User: My target is the tail terminator protein: MTDNGFPDALEKVIGALNTALPLAYVGDELPPQTALENRLPIVLVQDVPGGSRAVPWQAGGGPLIDVFAADFYILGRNREQSREYAARTRGILFSLVYRDDIEIKKVIEVSAFSRATDFNPRVKREHGEYHFHIGRDTA

My starting design is a 73-residue minibinder: MIVVLTLTDEKGKETKYTVEGKNPKEAFSKLLKKIKSKRIRRIIRKAQRNAEENNLGPYAFNVIYLKIKPEDE

Predicted structure:
Amino acid sequence: MTDNGFPDALEKVIGALNTALPLAYVGDELPPQTALENRLPIVLVQDVPGGSRAVPWQAGGGPLIDVFAADFYILGRNREQSREYAARTRGILFSLVYRDDIEIKKVIEVSAFSRATDFNPRVKREHGEYHFHIGRDTA
Amino acid sequence: MIVVLTLTDEKGKETKYTVEGKNPKEAFSKLLKKIKSKRIRRIIRKAQRNAEENNLGPYAFNVIYLKIKPEDE
Repeated sequence: MTDNGFPDALEKVIGALNTALPLAYVGDELPPQTALENRLPIVLVQDVPGGSRAVPWQAGGGPLIDVFAADFYILGRNREQSREYAARTRGILFSLVYRDDIEIKKVIEVSAFSRATDFNPRVKREHGEYHFHIGRDTA
Repeated sequence: MIVVLTLTDEKGKETKYTVEGKNPKEAFSKLLKKIKSKRIRRIIRKAQRNAEENNLGPYAFNVIYLKIKPEDE
């Protein structure tokens, strides 16, 4: 949990996804292995190291912003399900700038969702990486 | 494409609109028919443009969450 004067971006992104995807398990940790396949589809959201930093809003200066970077993993029962939830998630992420309950100013698609290998062959993964610009009130 | 608009008032009461269309134009047009506020309609049109510019496909969800302002009524 981050409490340095910015909202906890991870919790807010998970909350938005959880509300929009009521039939999915959304979190920053996988469910217990014994329940994992029964909880599919799963949306796993994880911080990317070095993702929280202050950068100028524009080249050469301007207001400082924080960048929250996260990996998104979609786990599905089959490729159709994982691809469907990846597309749903992508749309939600790009619409985060139109939410008054989240301080996200920009969404950057660093890596679009693509197939990823899962240790469990019965689980199909999609993986994407997105960065979010969060504005500061006053620096 | 599914678009969900949630409007919340100052007391926290939520009103939710859900529409579906085969593409952003169809989905967002259905939403615009339900909303009278000029401010909210402007945001909806921006979200439509965003969906088109980012090539959001037929399975995409667009989720808009706005606090109602006095000018919306």

How does it sit on the target?

Model: Every complex described here is modelled, and every binding outcome is predicted rather than measured. The binder's third strand runs along the target, with backbone hydrogen bonds from Phe61, Val63, Tyr65 and Lys67 reaching target Ile92, Ser95, Tyr98 and Asp100. Binder Ile64 joins Ile43, Lys46, Ala47 and Asn50 of the second helix around target Tyr98. Binder Asn54 rests on target Phe94, and the following loop adds contacts through Leu56 and Tyr59. I call the best design so far the template.

User: Would the L56S variant be predicted to bind less well than the start?

Model: Yes, much weaker binding is predicted. Leu56 lies against target Arg90 and Gly91, while the serine variant has no reliable pose. A small polar side chain probably cannot cover that patch of helix.

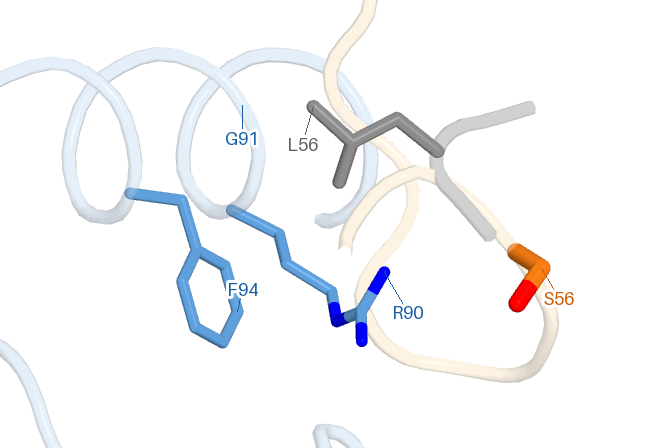
L56S laid onto the earlier pose near target Arg90, Gly91 and Phe94, with the old side chain gray, the new orange and target residues blue. Throughout, dashed lines are the polar contacts of just the one model drawn; the description keeps to bonds found in a majority of the models.

User: Could F61I boost predicted binding?

Model: Yes, a boost is predicted, and this becomes the template. Ile61 gives up target Leu21 but keeps the packing on target Arg88 and Ile92 and the backbone bond to Ile92. A compact hydrophobic group may fit here more comfortably than a ring.

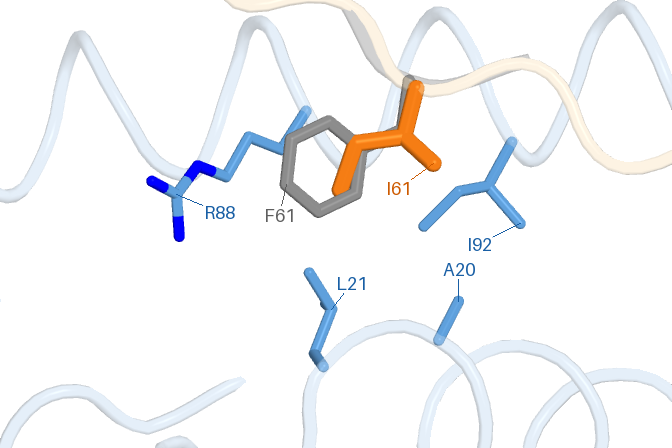
F61I beside target Ala20, Leu21, Arg88 and Ile92.

User: Would I64N tighten or loosen the modelled grip?

Model: It is predicted to loosen it greatly. Ile64 presses on target Tyr98, which asparagine only grazes. Binder Asn62 gains contact with target Ser95, but binder Asn50 loses its hydrogen bond to target Phe94. The tyrosine ring seems to need a nonpolar neighbor here.

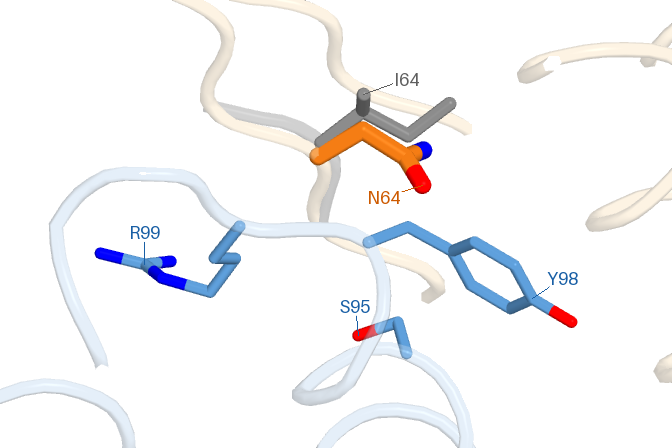
I64N beside target Ser95, Tyr98 and Arg99.

User: I'm deciding whether to order A47S/E73Q. Is it predicted to bind better or worse than the template?

Model: Better, by prediction, and both mutations carry forward. Ser47 meets target Tyr98 as alanine does, position 73 has no lasting target contact either way, and binder Asn62 now touches target Ser95. These contacts do not clearly explain the gain, and neither mutation can take sole credit.

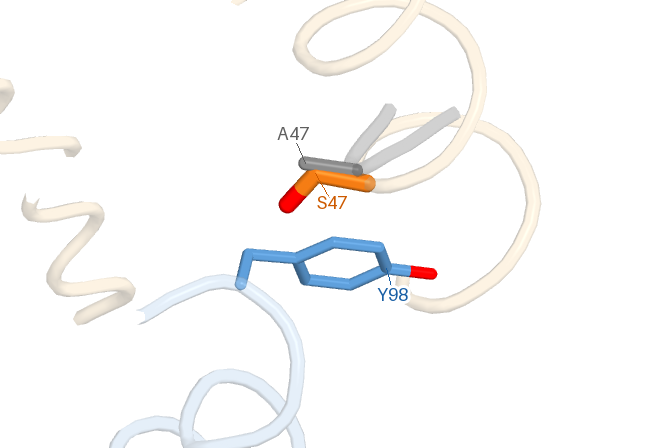
A47S beside target Tyr98.

User: Is the computed effect of I61E/Y65N on affinity positive, negative, or null?

Model: Strongly negative in the predictions, with no dependable pose. In the template, Ile61 covers target Arg88 and Ile92, and Tyr65 lies on target Arg99 and Asp101. Burying a charge beside Ile92 may be costly, though either mutation could contribute.

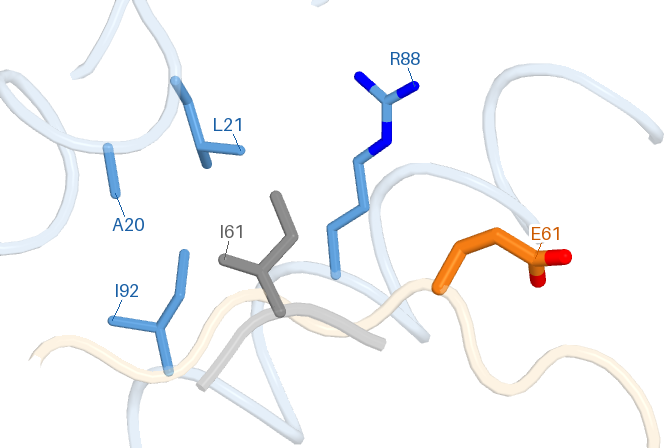
I61E laid onto the earlier pose near target Ala20, Leu21, Arg88 and Ile92.

User: Would I43L/V63M be expected to bind less well than the template?

Model: Yes, far weaker binding is expected. Ile43 normally touches target Tyr98, and the Val63 backbone bonds to target Ser95, but this variant cannot be placed with confidence. The longer methionine may crowd the strand, although its effect is not isolated.

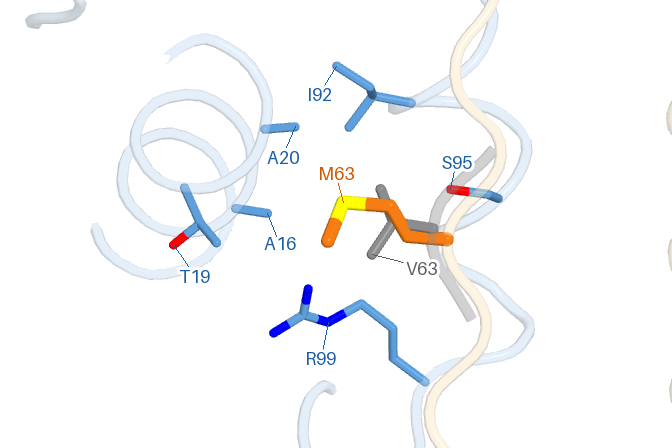
V63M among target Ala16, Thr19, Ala20, Ile92, Ser95 and Arg99.

User: Could K46Y strengthen predicted binding?

Model: No, predicted binding falls sharply, and the pose becomes uncertain. Lys46 lies against target Tyr98 and bonds to it through the backbone. A bulky ring may not fit where the flexible lysine does.

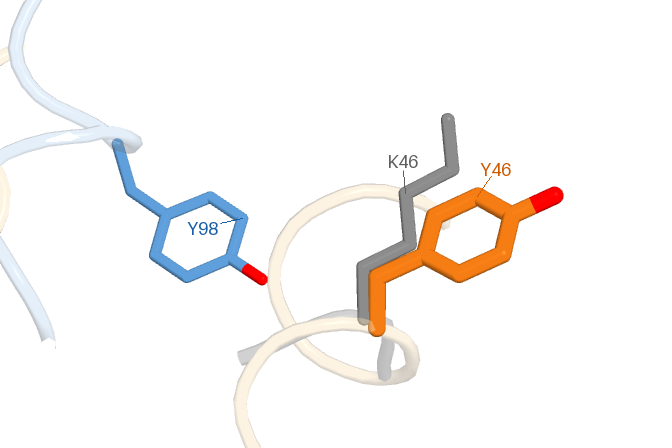
K46Y laid onto the earlier pose near target Tyr98.

User: Would N50A tighten or loosen the predicted hold?

Model: Loosen it considerably, the model suggests, leaving no settled pose. Asn50 contacts target Tyr98 and hydrogen-bonds to the backbone of target Phe94. Alanine offers less reach and no amide, and either loss could matter.

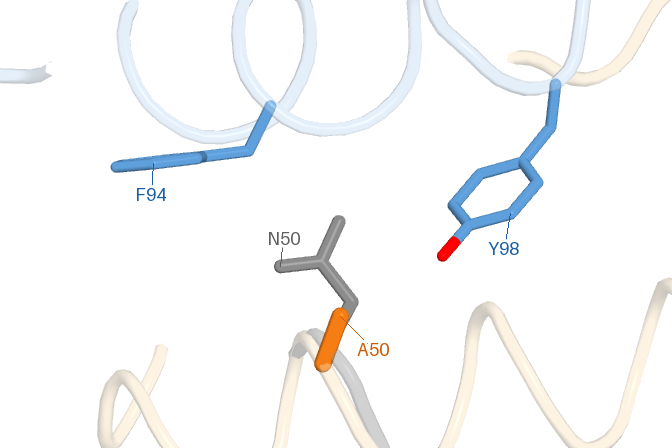
N50A laid onto the earlier pose near target Phe94 and Tyr98.

User: I'm considering ordering Y59N/I61G. Is it expected to bind better or worse?

Model: Much worse, by prediction, and no convincing complex emerges. The mutations remove the side chains that cover target Glu84, Arg88 and Ile92. Glycine may also make the strand too flexible to hold its backbone bond.

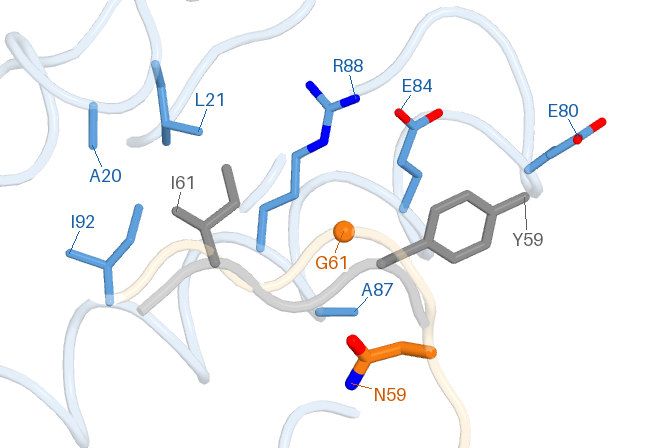
Y59N/I61G laid onto the earlier pose, with target residues including Glu84, Arg88 and Ile92.

User: Is the effect of I43M/L66N positive, negative, or null?

Model: The computed effect is strongly negative, with no trustworthy pose. In the template, Ile43 contacts target Tyr98, while Leu66 only brushes target Tyr98 and Asp100. Methionine may fit poorly, or asparagine may destabilize the strand; the contacts cannot say which.

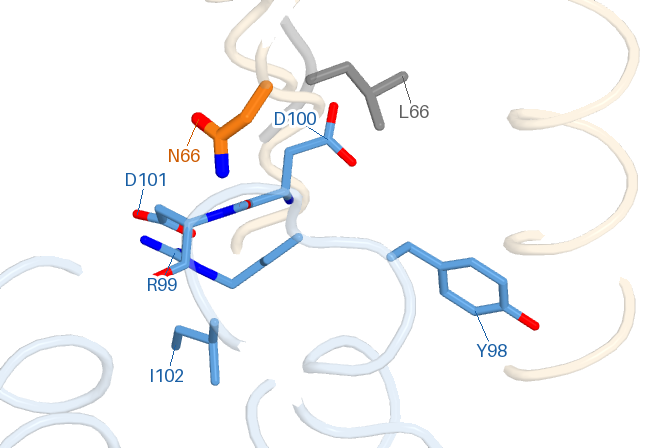
L66N laid onto the earlier pose near target Tyr98 through Ile102.

User: Would weaker binding be expected from N50V/N54L?

Model: Yes, a large drop is predicted, and the binder's placement is unresolved. The two asparagines lie against target Tyr98 and Phe94, with hydrogen bonds to target Phe94 and Arg90. Branched nonpolar groups apparently cannot stand in for this pair, despite the nearby rings.

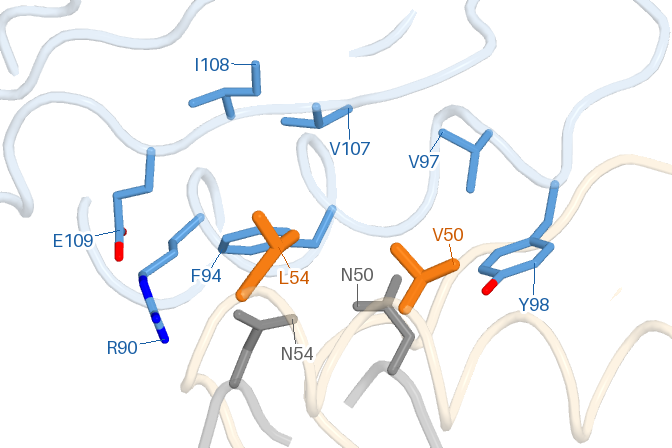
N50V/N54L laid onto the earlier pose, with target residues including Arg90, Phe94 and Tyr98.

User: Could S47A/N50F boost the computed affinity?

Model: No, predicted affinity drops steeply, without a reliable pose. Both positions contact target Tyr98 in the template. Since earlier designs dock with Ala47, crowding by phenylalanine is the likelier cause.

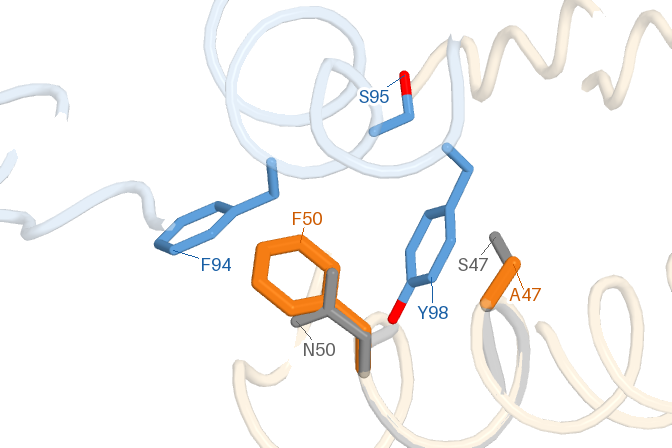
S47A/N50F laid onto the earlier pose near target Phe94, Ser95 and Tyr98.

User: Would N62F/Y65V tighten or loosen the modelled grip?

Model: It is predicted to tighten it, and both mutations enter the template. Phe62 keeps contact with target Ser95 and adds target Tyr98. Val65 retains the backbone bonds to target Tyr98 and Asp100 and the packing on Arg99 and Asp101. Meanwhile, binder Ile43 and Lys46 ease off Tyr98, and Asn50 loses its hydrogen bond to target Phe94. The new ring contact and valine's preference for strands may together outweigh those losses.

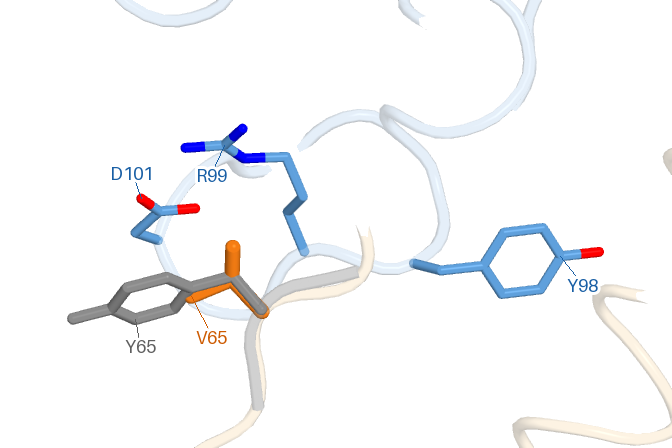
Y65V beside target Tyr98, Arg99 and Asp101.

User: If I order A60T/V63L, is better or worse binding expected?

Model: Much worse binding is expected. Thr60 rests on target Ala87, which alanine only skims, and Leu63 adds contact with target Ile92 while keeping its backbone bond to target Ser95. The added contacts do not explain the drop, though the larger side chains may strain a close fit.

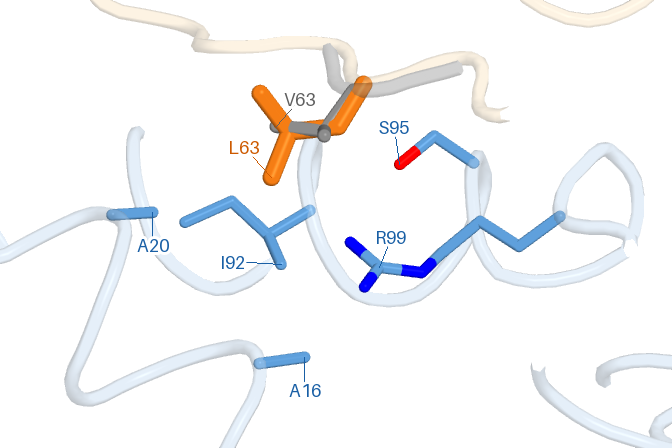
V63L among target Ala16, Ala20, Ile92, Ser95 and Arg99.

User: Is the effect of Y59W positive, negative, or null?

Model: Roughly null, as modelled, so Tyr59 stays. Tryptophan extends the contact from target Glu84 to Arg83 and Ala87, but covering this largely charged surface perhaps earns little.

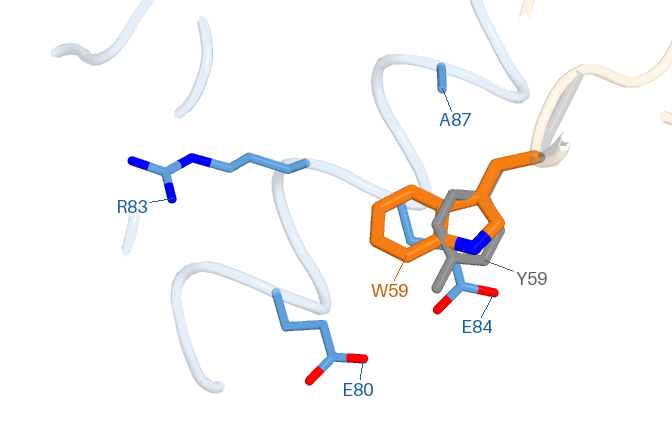
Y59W beside target Glu80, Arg83, Glu84 and Ala87.

User: Would L66K be expected to bind less well than the template?

Model: No, comparable binding is predicted, and Leu66 stays. Lysine leans on target Tyr98 and forms a salt bridge with target Asp100, both of which leucine hardly reaches. Competition from water may cancel the benefit of that charge pair.

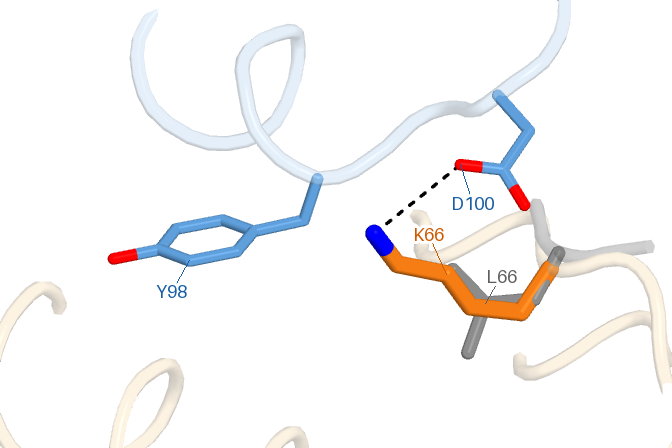
L66K beside target Tyr98 and Asp100.

User: Could I43T/A60T improve modelled binding?

Model: No, it is predicted to reduce binding. Position 43 only grazes target Tyr98 either way, while Thr60 gains hydrogen bonds to the backbone of target Ala87 and Gly91. The contacts leave the loss unexplained, but threonine may weaken the helix at 43 or crowd the loop at 60.

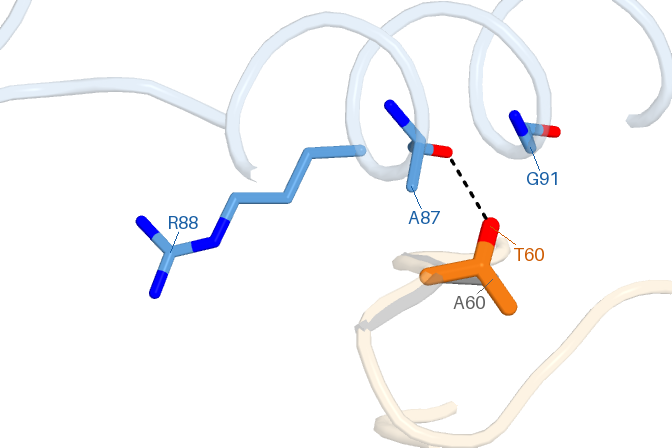
A60T beside target Ala87, Arg88 and Gly91.

User: Would N55Q tighten or loosen the modelled hold?

Model: Neither, according to the prediction, so the template is unchanged. Both amides make only glancing contact with target Arg90, so the extra length probably matters little in this loop.

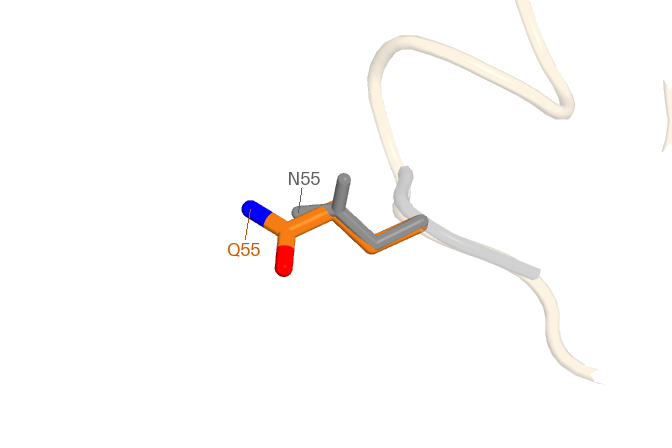
N55Q, with no target residue close enough to be drawn.

User: I'm weighing an order for N55P. Is it expected to bind better or worse?

Model: Far worse; predicted binding drops sharply. Position 55 gains a backbone bond to target Arg90 and binder Phe62 reaches target Phe94, but binder Asn54 loses its own bond to Arg90. Proline's rigid backbone may distort the turn out of the helix.

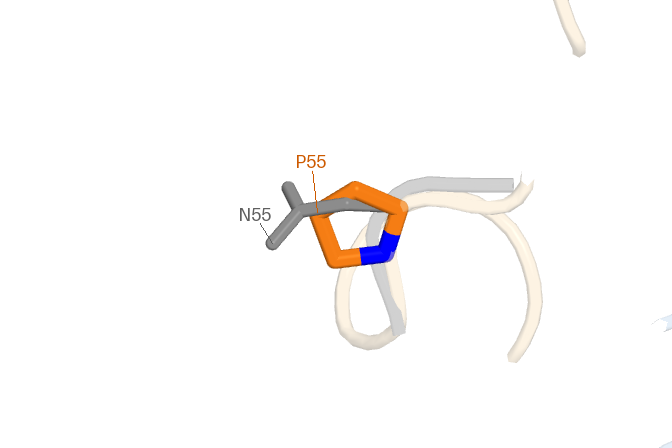
N55P, with no target residue near enough to be shown.

User: Which design ranks best overall?

Model: The one carrying A47S/F61I/N62F/Y65V/E73Q, which has a confidently modelled interface and is predicted to bind far better than the start. Its sequence is: MIVVLTLTDEKGKETKYTVEGKNPKEAFSKLLKKIKSKRIRRIIRKSQRNAEENNLGPYAIFVIVLKIKPEDQ

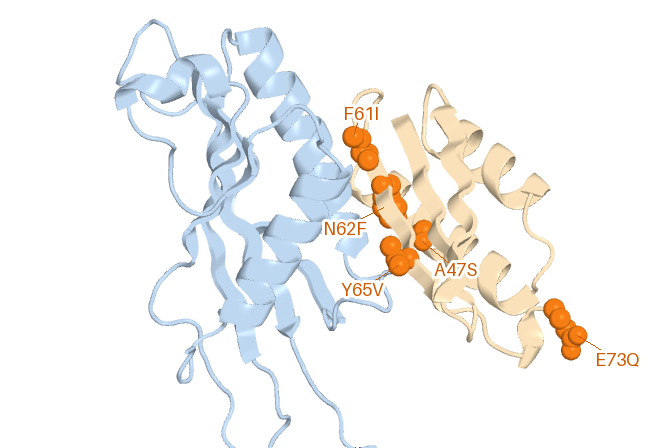
The final complex, with the target pale blue, the binder pale orange and side chains that differ from the start as orange spheres.

User: What does this target want from a binder?

Model: The predictions favor a strand whose backbone at binder positions 61, 63, 65 and 67 bonds to target Ile92, Ser95, Tyr98 and Asp100. Compact, branched hydrophobic residues suit it: Ile61, Val63 and Val65. Target Tyr98 is the hub, surrounded by the binder's nonpolar Phe62 and Ile64 and its small polar Ser47 and Asn50. Support for Ser47, Phe62 and Val65 comes only from paired mutations. Binder Asn54, Leu56 and an aromatic residue at 59 complete the interface along the target's helix.

The predictions argue against small polar residues at binder positions 56 and 64, replacing Asn50, tyrosine at 46 and proline at 55. Paired mutations also cast doubt on glutamate or glycine at 61 and on larger side chains at 60 and 63. Extra contacts at 59 and 66 bring no clear predicted gain, so the fit of the strand and the packing around target Tyr98 appear to matter most.